The target is a winged helix-turn-helix domain-containing protein from Syntrophoarchaeum.

Target sequence: MEERIGITAGKVWHLLSERGELALTNIVKEIDEPPSMVYMAIGWLAREGKLEFMASRRGRGQRVVLKGW

Starting antibody Fv, with heavy (HC) and light (LC) chains each numbered sequentially: VH: EVQLVESGGDLVKPGGSLKLSCAASGFTFSKKMMSWVRQTPDKRLEWVATIGSSGGSTYYPDTVKGRFTISRDNAKNTLYLQMSSLKSEDTAMYYCTRLDYIGSSGLRVFLYWGQGTSVTVSS VL: NIMMTQSPSSLAVSAGEKVTMNCKSSQSLFSDFEGKNVLAWYQQKPGQSPKLLIYWASTRYSGVPDRFTGSGSGTDFTLTISSVQTEDLAVYYCHQSLDASSITFGGGTKLEIK

All structures and binding effects here are computed predictions, not measurements.

## Candidate 1: LC F33R

LC F33, in CDR-L1, rests against target W13 and K50. Swapping in arginine makes no real difference to predicted binding, so the starting design remains the parent.

Arginine keeps the W13 contact but loses K50, suggesting that an aromatic ring is optional here. Elsewhere, HC Y101 meets target E18 but loses its hydrogen bond to target H14, and the salt bridge from HC K32 to target E18 disappears.

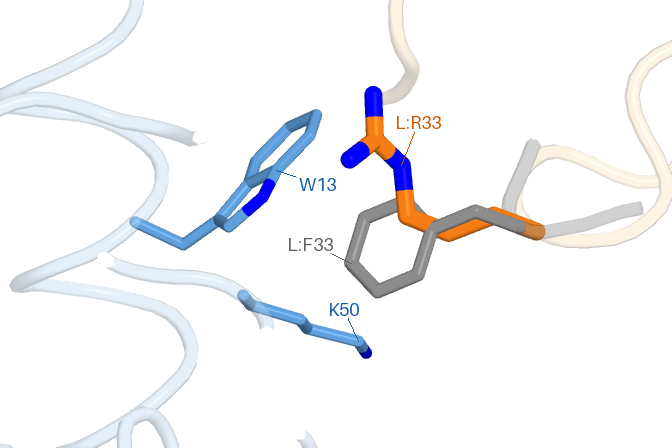
LC F33R with target W13 and K50, showing the old side chain in gray, the new in orange and target residues in blue. Only one of the repeated predictions is pictured each time, with dashes for its possible hydrogen bonds; a bond that most other predictions lack is treated as absent in the text.

## Candidate 2: HC K31Y + S105W

HC K31 (CDR-H1) lies against target R19 despite their shared positive charge, while HC S105 (CDR-H3) grazes target W13 and H14. Grafting both substitutions onto the parent greatly loosens its predicted grip.

The complex cannot be modelled reliably. Two new aromatics may crowd the target helix, but neither can be blamed individually.

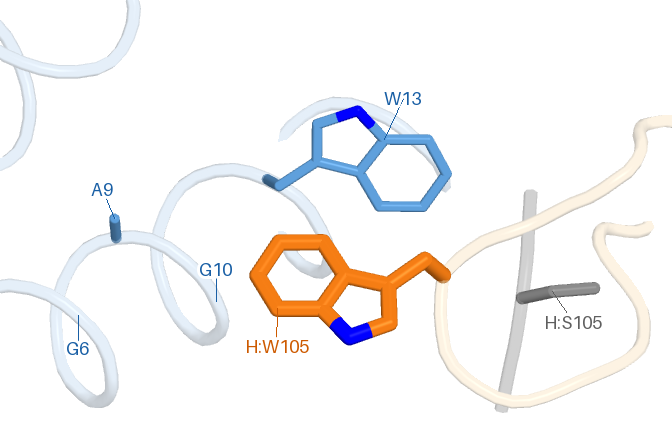
HC S105W with target G6, A9, G10 and W13.

## Candidate 3: LC D99S

Consider replacing LC D99, a CDR-L3 residue touching target G68, with serine. Predicted binding stays about the same, and the parent stands.

Serine makes the same contact, so the negative charge apparently contributes little.

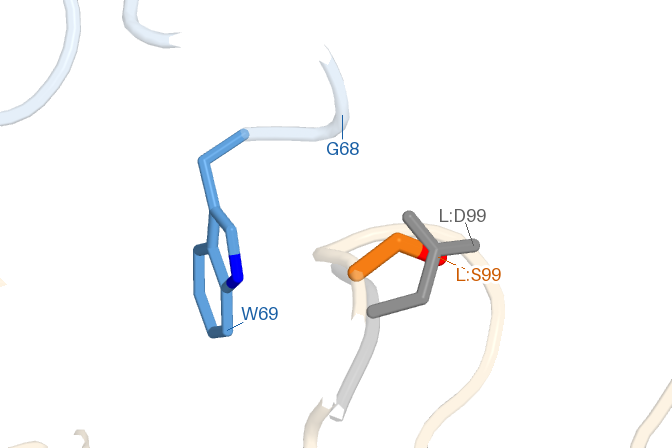
LC D99S with target G68 and W69.

## Candidate 4: LC I103T

LC I103, also in CDR-L3, sits against the target's C-terminal W69. The predicted effect of threonine is a reduction in binding, so it is dropped.

There is no dependable pose to inspect. A smaller, more polar side chain probably gives the tryptophan less hydrophobic cover.

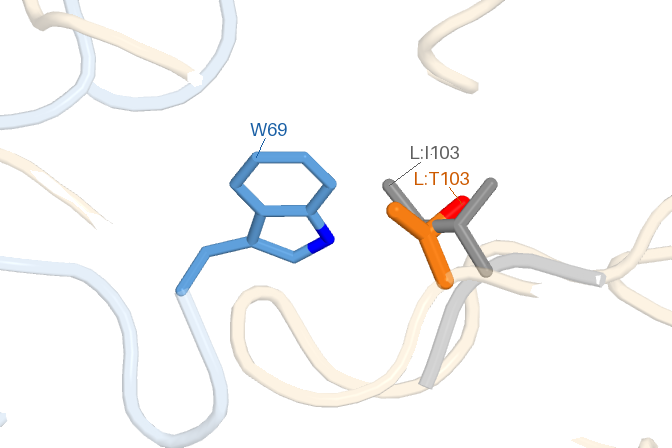
LC I103T with target W69.

## Candidate 5: HC Y101V

HC Y101, in CDR-H3, lies along target W13, H14 and S17 and hydrogen-bonds to H14. The prediction is that valine strengthens binding, making this the new parent.

Valine touches target H14, S17 and E18, giving up W13 and the hydrogen bond. The HC K32 salt bridge goes too. My inference is that a compact side chain fits this helix more comfortably, enough to outweigh the lost polar contacts.

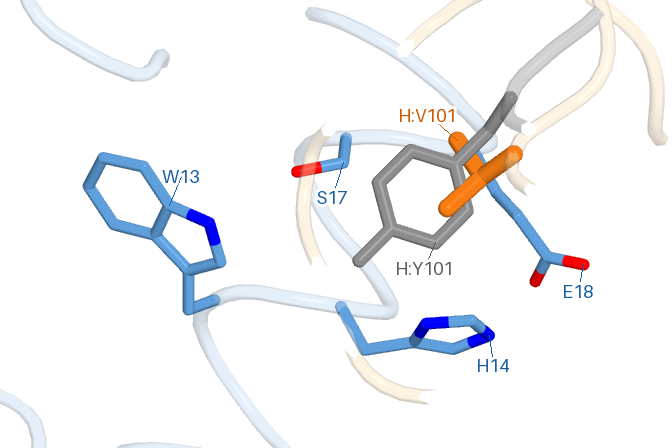
HC Y101V with target W13, H14, S17 and E18.

## Candidate 6: LC F33R

In the current parent, LC F33 contacts target W13, L45 and K50. Arginine leaves the antibody binding about as well in the model, and is not kept.

Only its W13 contact survives, and LC D99 loses touch with target G68. Those extra phenylalanine contacts appear dispensable.

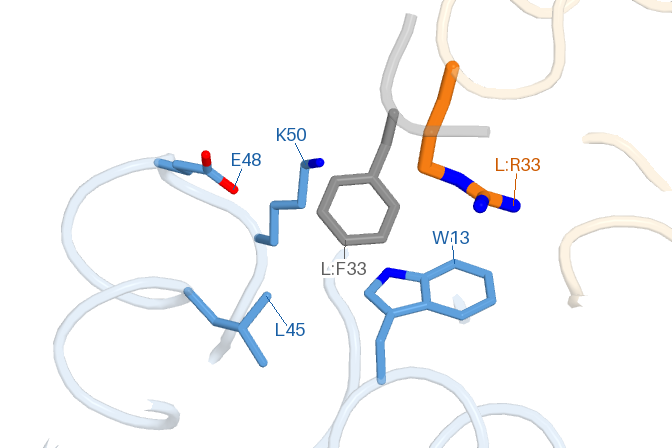
LC F33R with target W13, L45, E48 and K50.

## Candidate 7: HC S53M

HC S53, in CDR-H2, nestles against target R19 and hydrogen-bonds to its backbone, including through its own main chain. Putting methionine here sharply weakens the predicted hold, and the parent stays.

No trustworthy complex emerges. Methionine lacks serine's hydroxyl, and its length probably obstructs the close approach that backbone pairing needs.

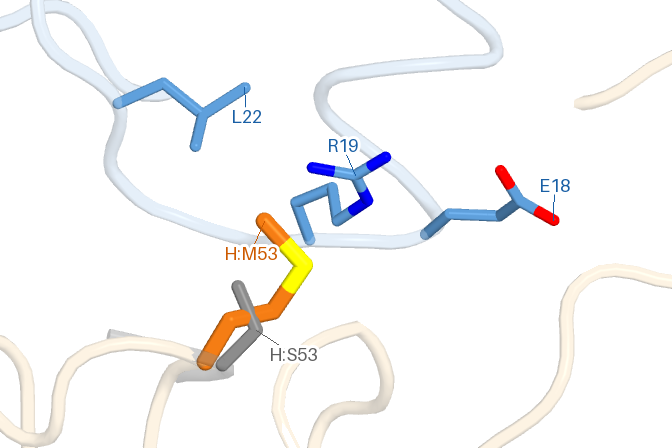
HC S53M laid onto the parent's pose, with target E18, R19 and L22.

## Candidate 8: HC M33E + V101Y + LC E34L + S101K

HC M33 (CDR-H1) contacts target E18, R19, G20 and W69, and HC V101 touches target H14, S17 and E18. LC E34 leans on and hydrogen-bonds to target W13, while LC S101 brushes target G68. Together, these substitutions are expected to make binding much worse, and none is kept.

The pose is uncertain. A new carboxylate near target E18 and the loss of the W13 hydrogen bond are plausible costs, but the causes cannot be separated.

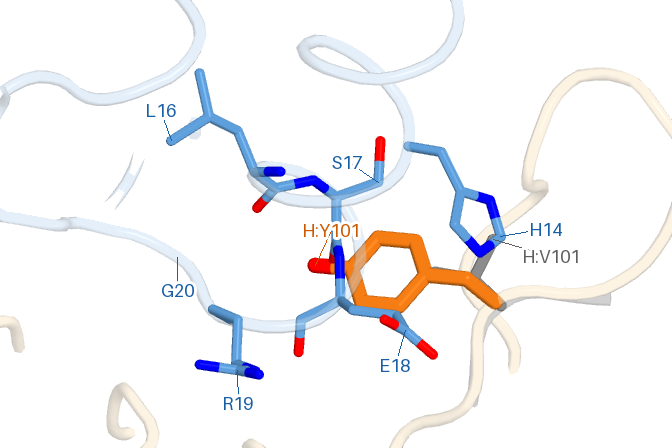
HC V101Y laid onto the parent's pose, with target H14, L16, S17, E18, R19 and G20.

## Candidate 9: HC S53Q + L99Y + V101Y + G103N

HC S53 pairs with target R19. In CDR-H3, HC L99 meets target W69, HC V101 lies along the target helix, and HC G103 just reaches target H14. Judged against the parent, the effect is a large predicted loss, so the set is discarded.

The model finds no convincing arrangement. Every substitution adds bulk, and a longer residue at HC 53 is suspect after candidate 7, though it is not isolated here.

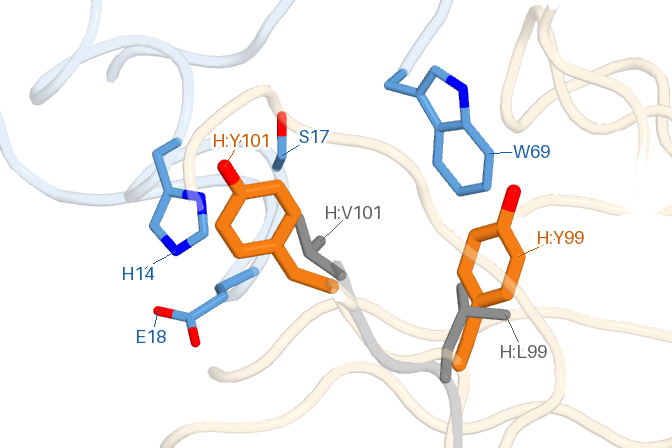
HC V101Y and L99Y laid onto the parent's pose, with target H14, S17, E18 and W69.

## Candidate 10: HC M33Y

HC M33 sits among target E18, R19, G20 and W69. Tyrosine is predicted to weaken binding severely, leaving the parent in place.

The binding mode becomes unclear. This substitution acts alone, and I suspect the space where the target helix ends accepts a flexible chain but not a broad, rigid ring.

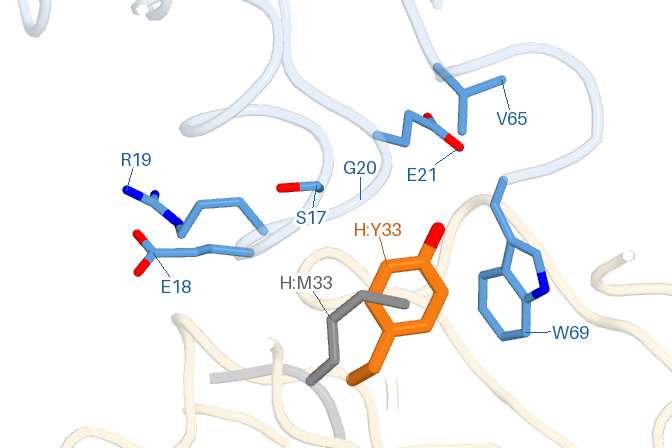
HC M33Y with target S17, E18, R19, G20, E21, V65 and W69.

## Candidate 11: HC S54D + R108V + LC L98E + D99Y

HC S54 hydrogen-bonds to target R63. HC R108 (CDR-H3) contacts target S17 and W69 and hydrogen-bonds to the S17 backbone. LC L98 skims target W69, and LC D99 touches target G68. The combination makes the antibody a far poorer predicted binder and is set aside.

No reliable pose results. Valine lacks arginine's reach and its ability to stack on tryptophan, which may matter, but any of the four could be responsible.

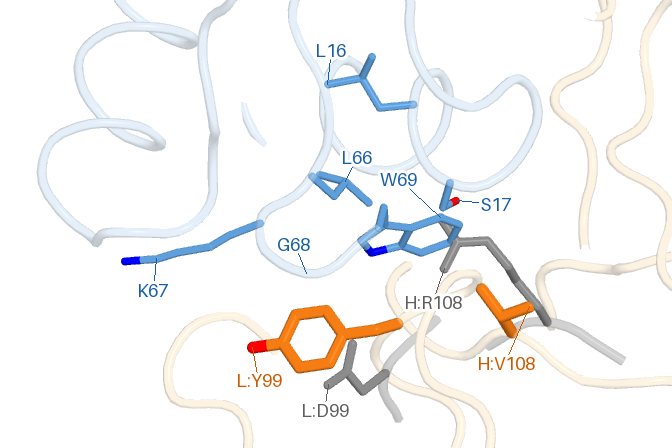
HC R108V and LC D99Y with target L16, S17, L66, K67, G68 and W69.

## Candidate 12: HC S54T

HC S54, in CDR-H2, hydrogen-bonds to R63 on a target strand. Grafting in threonine improves the predicted grip, and this becomes the parent.

Threonine keeps that bond and adds one to the target E21 backbone, while HC S57 settles against E21. Contacts from HC V101 to target H14 and LC D99 to target G68 fade. The added methyl may hold the hydroxyl in a useful orientation.

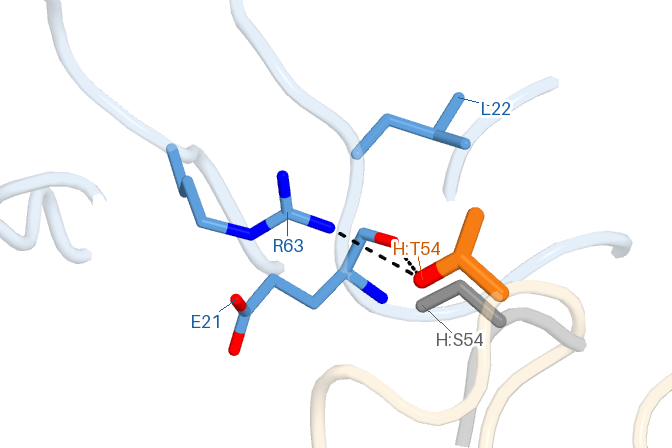
HC S54T with target E21, L22 and R63.

## Candidate 13: HC M33Q + S57P + LC F33R + D99S

Consider this set. HC M33 contacts target E18, R19, G20 and W69, and HC S57 (CDR-H2) touches target E21. LC F33 meets target W13 and K50, while LC D99 only grazes target G68 and W69. Predicted binding improves, and all four carry forward.

HC Q33 hydrogen-bonds to the backbone of target S17 and E18, and HC P57 covers target G20, E21 and V65. New backbone hydrogen bonds link HC K31 to target R19 and HC G56 to target E21. LC R33 keeps target W13 but sits near the like-charged K50, and LC S99 brushes target W69. Meanwhile, HC T50 and L99 lose target W69, and HC R108 loses its bond to target S17.

The LC substitutions were neutral alone in earlier parents, so the HC pair is the likelier source, though neither is isolated. Glutamine may satisfy exposed carbonyls at the helix end while proline stiffens CDR-H2.

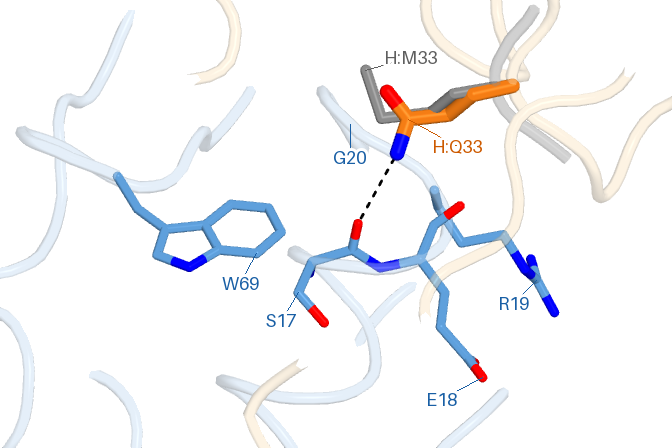
HC M33Q with target S17, E18, R19, G20 and W69.

## Candidate 14: HC K31D + T54Y + S105E + G106I

HC K31 contacts target R19 and bonds to it through its backbone, and HC T54 bonds to the target E21 backbone. HC S105 lightly touches target W13 and W69, and HC G106 skims W69. The computed effect is a steep reduction in binding, so the parent stays.

The pose is too uncertain to read. Any attraction between aspartate and target R19 fails to rescue the set, perhaps because tyrosine and isoleucine crowd the interface.

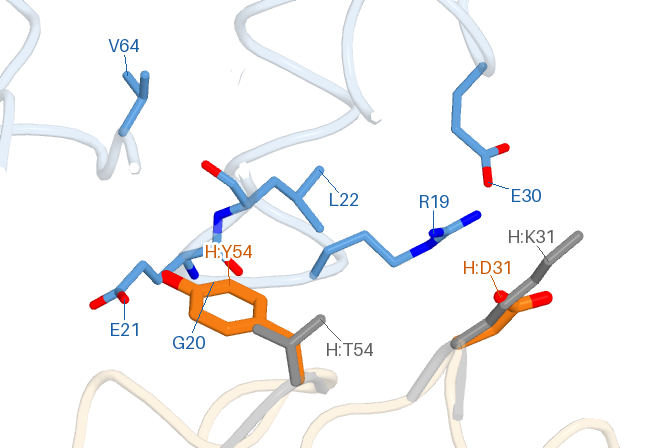
HC T54Y and K31D laid onto the parent's pose, with target R19, G20, E21, L22, E30 and V64.

## Candidate 15: HC L107M + LC F30L

Neither HC L107 (CDR-H3) nor LC F30 (CDR-L1) touches the target consistently. The pair is predicted to strengthen binding and is kept.

The new residues make no lasting target contact either, and HC G103 loses a backbone hydrogen bond to target H14. The contacts do not explain this gain.

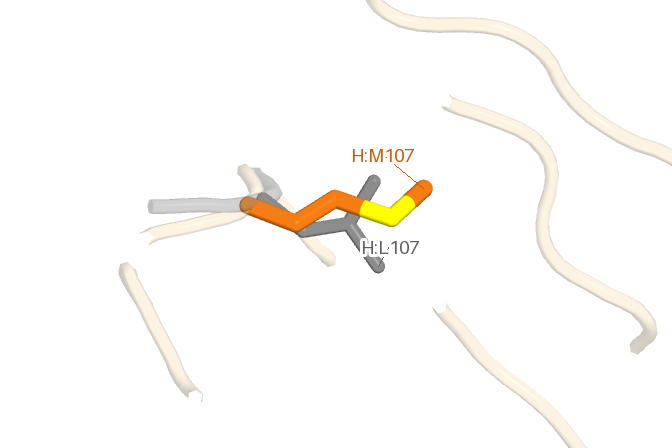
HC L107M, with no target residue close enough to draw.

## What the predictions favor

Candidate 15 is the best design, with a confidently modelled interface and far better predicted binding than the start. It carries HC M33Q + S54T + S57P + Y101V + L107M and LC F30L + F33R + D99S.

Final sequence: VH: EVQLVESGGDLVKPGGSLKLSCAASGFTFSKKQMSWVRQTPDKRLEWVATIGSTGGPTYYPDTVKGRFTISRDNAKNTLYLQMSSLKSEDTAMYYCTRLDVIGSSGMRVFLYWGQGTSVTVSS VL: NIMMTQSPSSLAVSAGEKVTMNCKSSQSLLSDREGKNVLAWYQQKPGQSPKLLIYWASTRYSGVPDRFTGSGSGTDFTLTISSVQTEDLAVYYCHQSLSASSITFGGGTKLEIK

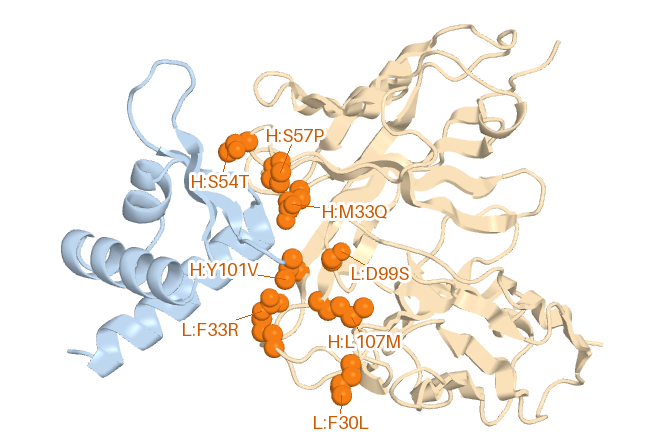
The final complex, with the target in pale blue, the binder in pale orange and substituted side chains as orange spheres.

The predictions favor hydrogen bonding to the target backbone from S17 to E21, where helix turns into strand. That suggests small hydroxyl residues at HC 53 and 54, flexible glutamine at HC 33, and glycine and proline at HC 56 and 57, with lysine retained at HC 31. Compact valine is preferred to tyrosine at HC 101.

Target W69 is the other anchor, covered by HC V101 and R108 and paired with the backbone of LC A100. Nearby LC 103 does better as isoleucine than threonine. There is more freedom at LC 33, beside target W13, and at LC 99.

The clearest things to avoid are a long side chain at HC 53 and an aromatic ring at HC 33. Sets adding bulk or acidic residues elsewhere also fare badly in the model, though their individual costs remain unknown.